Engineer: The target is CutA, a bacterial divalent-cation tolerance protein. Its sequence is: MTKAAPAEAAIVMTTAGSEADAESLASAMVESRLAACVQVMPIRSFYVWRGKPQRDAEWLLLIKTRGEHYVALETFIRAHHGYETPEIVMVPVSAGSPDYLAWLTARTELAARA

The binder is a nanobody, numbered sequentially rather than by an antibody scheme. It starts as: QVQLQESGGGLVQAGGSLKLSCTASGLTISTALMGWFRQIARKKREFVASIFGSGGSTNYLDSVKGRFIISRDDAKNTLYLQMNSLKPEDTAVYYCAALILVIRGGNSLFEEYWGQGTQVTVSS

Backbone model:
Amino acid sequence: MTKAAPAEAAIVMTTAGSEADAESLASAMVESRLAACVQVMPIRSFYVWRGKPQRDAEWLLLIKTRGEHYVALETFIRAHHGYETPEIVMVPVSAGSPDYLAWLTARTELAARA
Amino acid sequence: QVQLQESGGGLVQAGGSLKLSCTASGLTISTALMGWFRQIARKKREFVASIFGSGGSTNYLDSVKGRFIISRDDAKNTLYLQMNSLKPEDTAVYYCAALILVIRGGNSLFEEYWGQGTQVTVSS
């Protein structure tokens, strides 16, 4: 398997059931340097769950990060929300402005473990 | 070697309070994602509360918000869970967990360390 470069940018997407939960998760991901930036926006979700149509108000998180952080982010999100099957997906960034990508890389470099 | 030891569980009547403790060795809790999880009989282990970072950012399961308070004492390397207004449905084995960020195979992931659990029983 070809290993992605350390600076390979990605957007990880997930949802939260309340604005407060979304903001708490967003703050923690930025503090941990697992994300450079997390954008939070209200959404409406339409889907079928256990054979029944659903119509939910949720908050979408767009997590600007690197692909190498995906496994950690998935664990972090699961540990913070208790959703049995939370929506967590990653989309690779195929292109971006060089200054933005450099900033994203710098902001997502992990601190040495204490 | 990372080790976590819970204490403070017991039997309490509905509406009562308990304070759980988790003493860590082999890690510094202020640098880890620390949390409490619980396992209600015949159900999957579920998240209860977490605390992370130098600012002590916290998060809670919706059903415990306003009733449970997670905190830590960095000098004693000890995590706490103050459980107030306890309900029979809070009856469970409560586990302390430490999630430590590591790099393996070029990816970031959390290594998980768990205590052995402490029983909390809330009588109606």
């Amino acid at each position: 398997m070809t290993k992605a470069a350390p600076a390979e940018a990605a957007i990880v997407m997930t949802t939260a059931g309340s604005e407060a939960d979304a903001e708490s998760l967003a703050s923690a991901m930025v503090e941990s340097r697992l994300a450079a930036c997390v954008q939070v926006m209200p959404i409406r979700s339409f889907y079928v769950w256990r054979g029944k149509p659903q119509r939910d108000a949720e908050w979408l998180l767009l997590i600007k990060t690197r692909g190498e952080h995906y496994v950690a982010l998935e664990t972090f999100i699961r540990a913070h929300h208790g959703y049995e099957t939370p929506e967590i997906v990653m989309v690779p960034v195929s292109a971006g402005s060089p200054d933005y990508l450099a900033w994203l890389t710098a902001r997502t470099e992990l601190a040495a473990r204490a | 070697q990372v080790q976590l030891q819970e204490s403070g569980g017991g039997l309490v009547q509905a509406g009562g309070s308990l304070k759980l403790s988790c003493t860590a060795s082999g890690l510094t809790i202020s640098t880890a994602l620390m949390g409490w999880f619980r396992q209600i009989a015949r159900k999957k282990r579920e998240f209860v509360a977490s605390i992370f970072g130098s600012g002590g950012s916290t998060n809670y399961l919706d059903s415990v918000k306003g009733r449970f308070i997670i905190s830590r004492d960095d000098a004693k390397n000890t995590l706490y869970l103050q459980m107030n207004s306890l309900k029979p449905e809070d009856t469970a084995v409560y586990y302390c967990a430490a999630l430590i960020l590591v790099i393996r195979g070029g990816n970031s992931l959390f290594e998980e360390y768990w205590g052995q659990g402490t029983q909390v029983t809330v009588s109606s």

Where does it sit?

Analyst: On a mostly helical site, which includes the target's stretches from D21 to L34 and from E68 to E84. The nanobody's CDR2 lies along the first, CDR3 reaches into the second, and framework residues meet both. Nothing here is measured in a lab: the structures are computed, and every effect is judged from how convincing the predicted interface is.

Engineer: Take G53W+N107F+F110V. The binder's G53 grazes target E31, N107 brushes G67 and E68, and F110 rests against L34, A72, T75 and F76. Does predicted binding drop?

Analyst: Yes, it drops, and no reliable pose emerges. Valine may be too small to cover that largely nonpolar patch, but the two added aromatics could also be responsible.

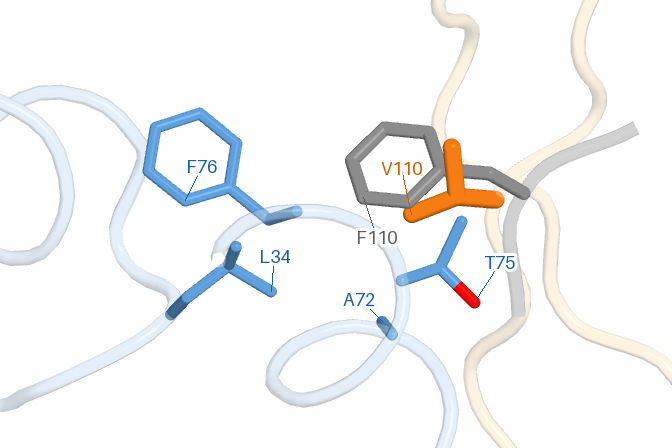
F110V beside target L34, A72, T75 and F76, with the old side chain gray, the new one orange and target residues blue. In every panel, a dashed line is a polar contact in that particular model; the text counts only contacts that most of the models share.

Engineer: In CDR3, L109 lies against target V71. Describe how L109E compares with the parent, our best design so far.

Analyst: It is predicted to bind more weakly, with no dependable placement. In this parent, trading a hydrophobic contact for a charge may be costly.

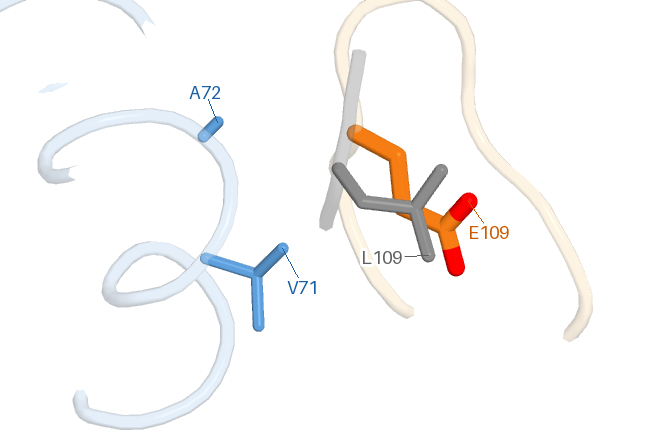
L109E with target V71 and A72.

Engineer: Suppose we introduce S57N in CDR2, where serine only skims target S24, A28 and E31. What happens to binding?

Analyst: Probably little change, by the prediction. Asparagine skims S27, A28 and E31 instead, apparently gaining no firm hold. The parent stays.

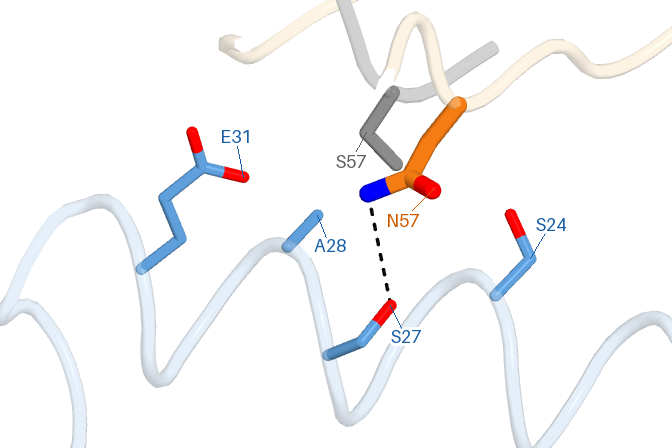
S57N with target S24, S27, A28 and E31.

Engineer: Judge N59H+I100S+N107R. N59 leans on target H80, I100 has no lasting contact, and N107 brushes G67 and E68. Does binding fall?

Analyst: Yes, predicted binding falls, and the pose is uncertain. Histidine might crowd H80, but the three replacements cannot be separated here.

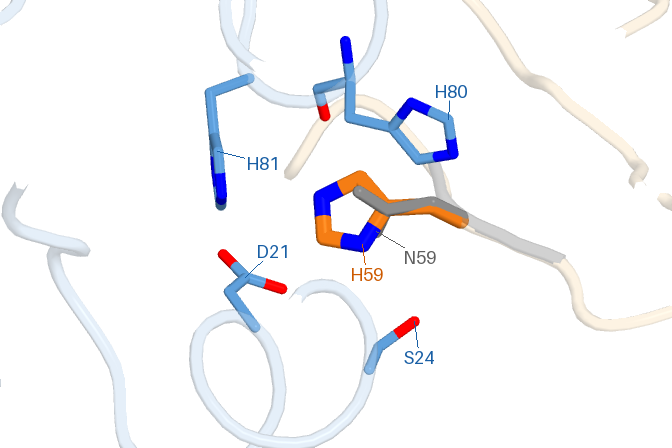
N59H overlaid on the parent's pose, with target D21, S24, H80 and H81.

Engineer: How does N107R alone compare, changing just that light contact with G67 and E68?

Analyst: It is modelled as weaker, without a settled pose. Arginine near the target's acidic E68 looks reasonable, so the contacts don't explain this. It could be enough to account for the previous candidate's drop.

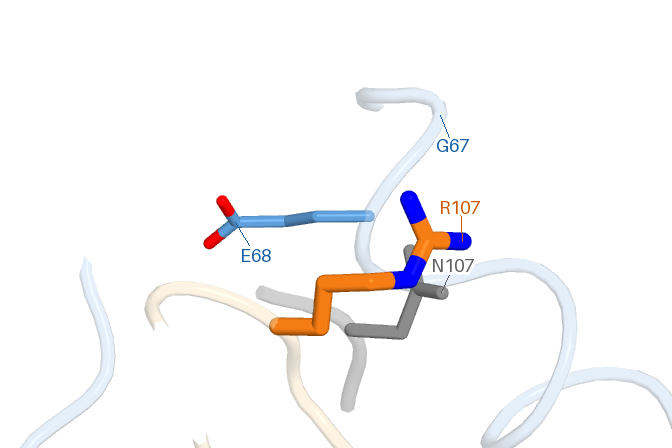
N107R with target G67 and E68.

Engineer: L101 in CDR3 nestles against target L34 and L110. What would L101W do?

Analyst: Binding would be expected to weaken, and no trustworthy pose appears. Tryptophan is also hydrophobic, so its size or rigid shape is the likelier problem between those leucines.

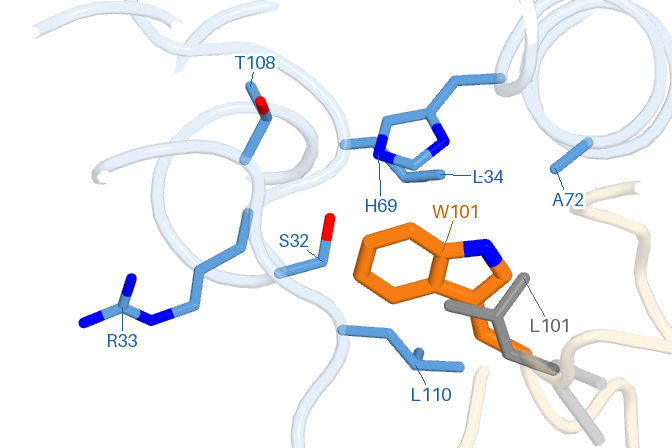
L101W amid target residues including L34, H69, A72 and L110.

Engineer: Consider G53H+S54L+L101D. G53 grazes target E31, S54 makes a backbone hydrogen bond with it, and L101 meets L34 and L110. Does predicted binding decline?

Analyst: Yes, and the placement is unresolved. Aspartate would put a charge against nonpolar side chains, a plausible cost, though the CDR2 replacements may matter too.

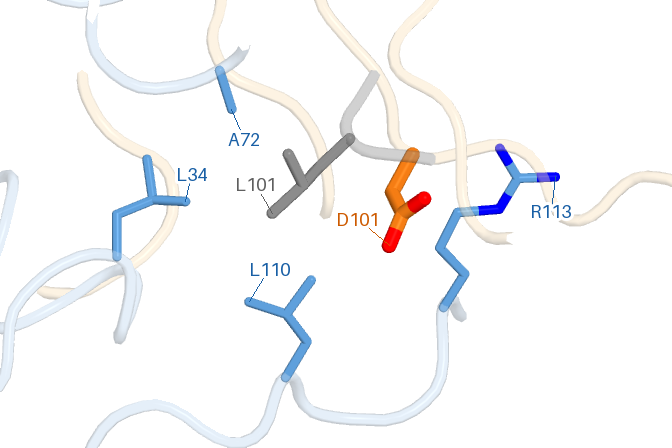
L101D superimposed on the parent's pose, with target L34, A72, L110 and R113.

Engineer: S108 makes backbone-to-backbone hydrogen bonds with target E68 and A72, and both hydrogen-bonds to and presses on H69. How does S108N compare with the parent?

Analyst: The prediction is weaker binding and no convincing pose. The backbones approach closely here, so even a modestly larger polar side chain may not fit.

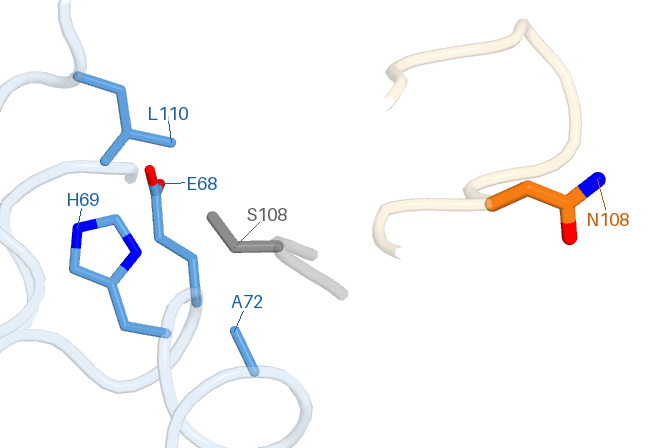
S108N laid over the parent's pose, with target E68, H69, A72 and L110.

Engineer: Suppose we make G55P+S57N+I103F. G55 has a backbone hydrogen bond with target E31, S57 skims S24, A28 and E31, and I103 has no consistent contact. What follows?

Analyst: Predicted binding hardly moves. Proline, which lacks a backbone NH, loses the E31 contact, while N57 settles against A28 and E31, and F103 against E68 and R113. The gains and the loss may cancel. The parent is unchanged.

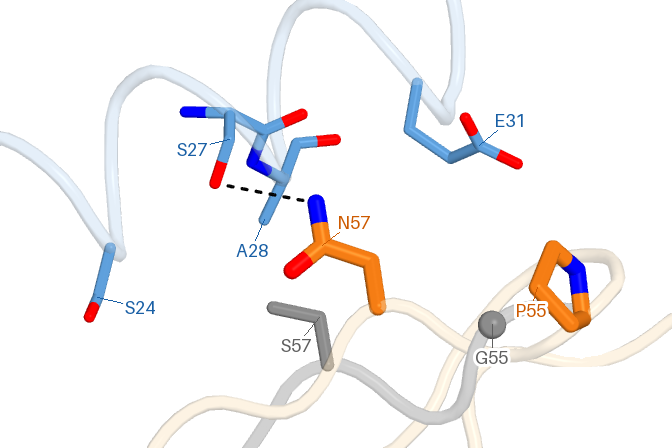
S57N+G55P with target S24, S27, A28 and E31.

Engineer: Judge L109P, at the leucine lying against target V71. Does binding drop?

Analyst: Yes, in the prediction, with no reliable pose. As with glutamate, this parent may miss the leucine's packing. Proline could also distort the backbone between the binder's S108 and F110.

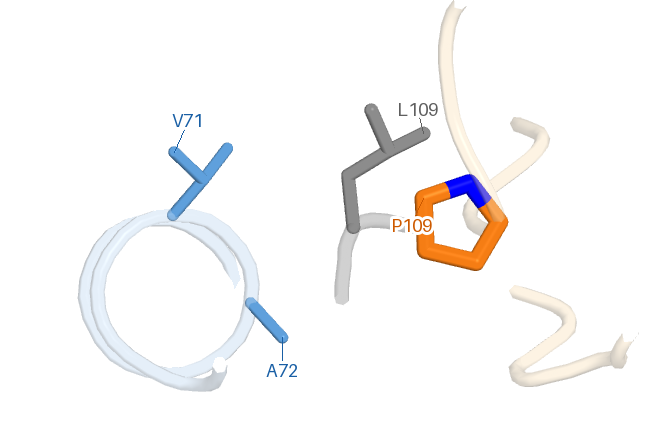
L109P overlaid on the parent's pose, with target V71 and A72.

Engineer: Describe how S57N+T58L+L99Y compares. S57 skims target S24, A28 and E31, T58 has a backbone hydrogen bond with S24, and L99 just reaches T75 and A79.

Analyst: It is predicted to bind far more tightly, and becomes the parent. Y99 lies against T75 and A79, and L58 keeps the backbone bond. N57 now hydrogen-bonds to S24, including its backbone, and to S27 and H80, while resting on A28. Elsewhere, the binder's L33 gains contact with A79, F47 with G82, and S50 bonds to the backbone of H80.

S57N alone changed little, so its amide seems to need one or both companions. Perhaps the larger tyrosine fills a gap and reseats the binder, but neither companion is isolated.

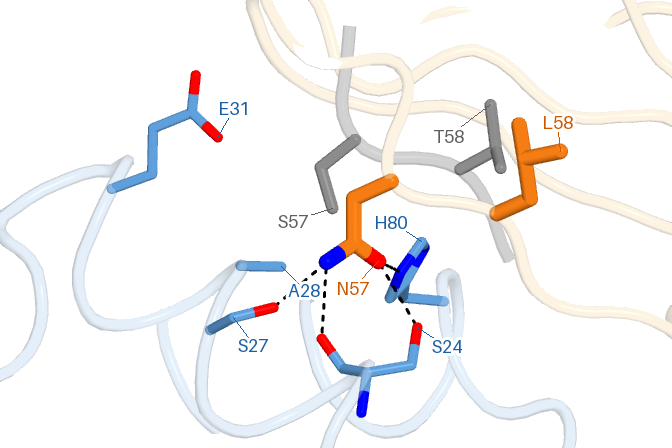
S57N+T58L with target S24, S27, A28, E31 and H80.

Engineer: In this parent, V102 sits against target R113. What would V102R do?

Analyst: Predicted binding would weaken sharply, leaving no dependable pose. Repulsion between neighbouring arginines is a likely reason.

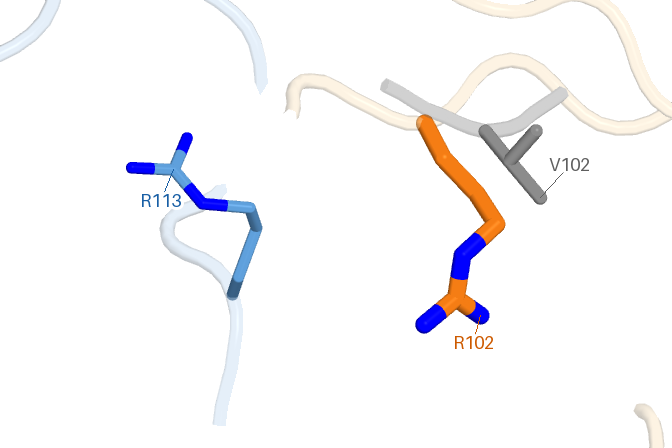
V102R with target R113.

Engineer: Take S54N+Y99K+F110D. S54 hydrogen-bonds to target E31, Y99 covers T75 and A79, and F110 rests on L34, A72, T75 and F76. Does binding fall?

Analyst: Yes, predicted binding falls steeply, and the pose is unresolved. Putting charges where aromatics covered a largely nonpolar surface probably hurts, although S54N may contribute.

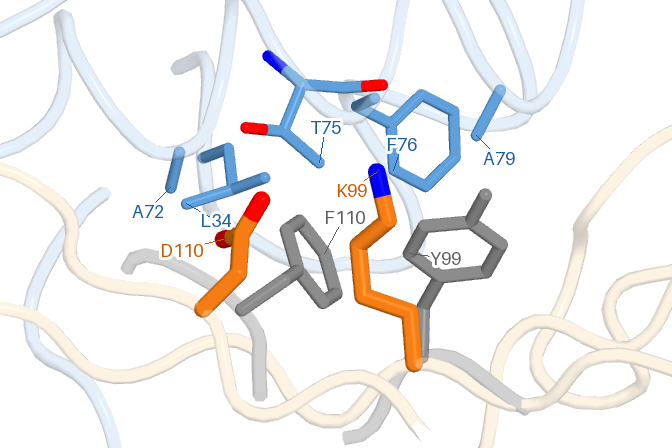
F110D+Y99K superimposed on the parent's pose, with target L34, A72, T75, F76 and A79.

Engineer: How does G55S+N59G+N107R compare? G55 now only grazes target E31, and N107 brushes E68. N59 hydrogen-bonds to S24 and the backbone of H80, and leans on H80.

Analyst: It is modelled to bind more tightly, and all three replacements carry forward. S55 hydrogen-bonds to E31, a natural pairing of hydroxyl and carboxylate. G59 gives up its bonds and just skims H80 and H81, while R107 still only brushes E68.

The serine may help, or glycine may ease crowding, but no single replacement can be credited. N107R lowered the prediction in the starting design, so its effect depends on context or is outweighed here.

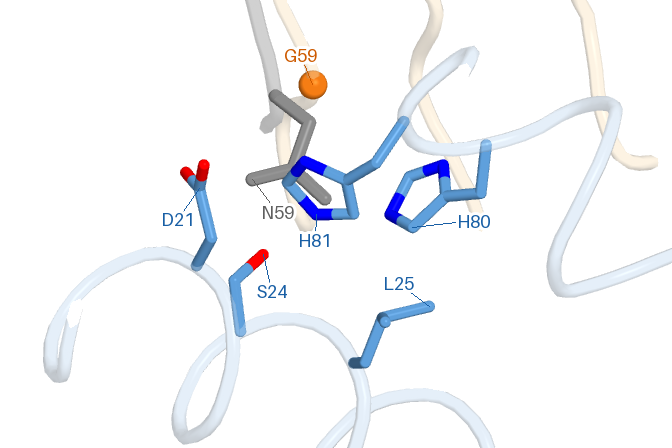
N59G with target D21, S24, L25, H80 and H81.

Engineer: Suppose we introduce I100W, where isoleucine now contacts target A114. What happens?

Analyst: Binding is expected to weaken, so the parent stays. Tryptophan lies against R113 instead. The bulky ring may suit the target's chain end less well, though the contacts give no clear cause.

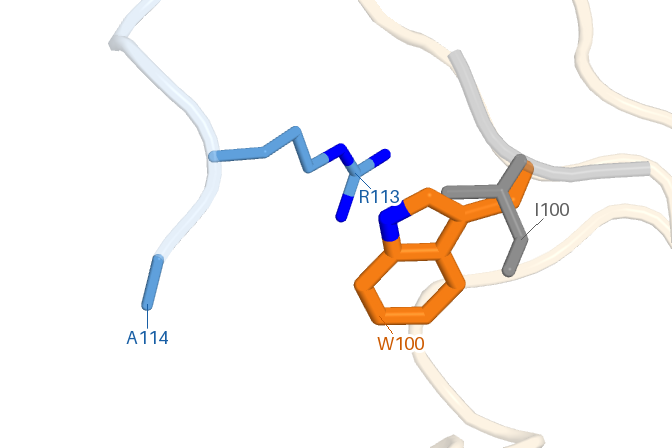
I100W with target R113 and A114.

Engineer: Judge L109E in the current parent, where L109 only grazes target V71 and A72. Does predicted binding drop?

Analyst: No, it climbs, and the replacement is kept. E109 lies against V71, presumably through its nonpolar stem, and the binder's R107 now does too. The same replacement lowered the prediction in the starting design, where leucine was better packed and position 107 was asparagine. There may now be less packing to lose, and glutamate might steady R107, though that pairing is only an inference.

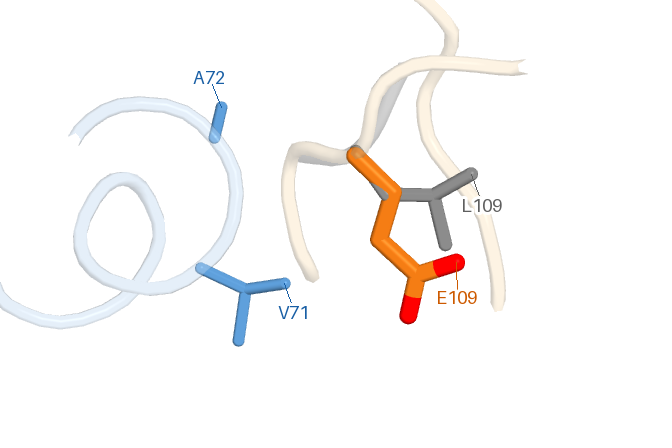
L109E with target V71 and A72.

Engineer: Which design is best overall?

Analyst: That one, carrying G55S+N57 in place of the original glycine and serine, together with T58L+N59G+L99Y+N107R+L109E. Its modelled interface is confident, and its predicted binding is far better than the start's. Its sequence is: QVQLQESGGGLVQAGGSLKLSCTASGLTISTALMGWFRQIARKKREFVASIFGSSGNLGYLDSVKGRFIISRDDAKNTLYLQMNSLKPEDTAVYYCAAYILVIRGGRSEFEEYWGQGTQVTVSS

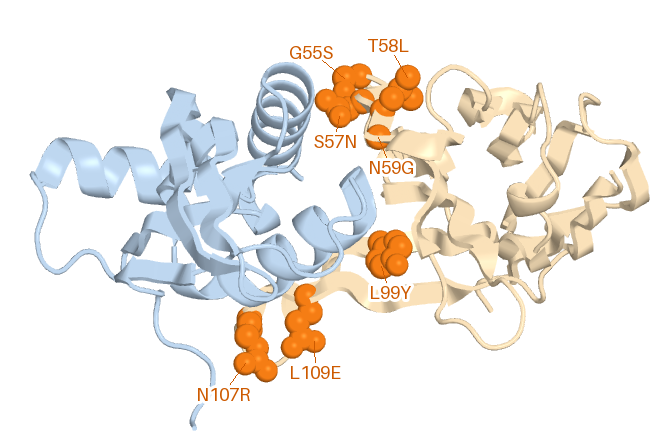
The whole final complex, with the target pale blue, the binder pale orange and side chains that differ from the start as orange spheres.

Engineer: So what does this target want from a binder?

Analyst: The predictions favor hydrophobic cover for its nonpolar surface: binder F110 on L34, A72, T75 and F76, Y99 on T75 and A79, and a leucine-sized residue at 101 against L34 and L110. Binder L33 and F47 extend that cover around A79 and H80.

They also favor compact hydrogen-bonding side chains: binder S54 and S55 at E31, N57 at S24, S27 and H80, S50 at H80, and S108 at H69. The framework's K44 and K65 form salt bridges with E84 and D21, though no candidate tests them.

They argue against tryptophan at binder positions 100 or 101, asparagine at 108, arginine at 102 beside target R113 and, in the starting design, proline at 109. Charges at 99, 101 and 110 look unfavorable, though they appear only in combinations. R107 and E109 belong in the best prediction despite each lowering it at the start, so both are favored only in the company of the other replacements.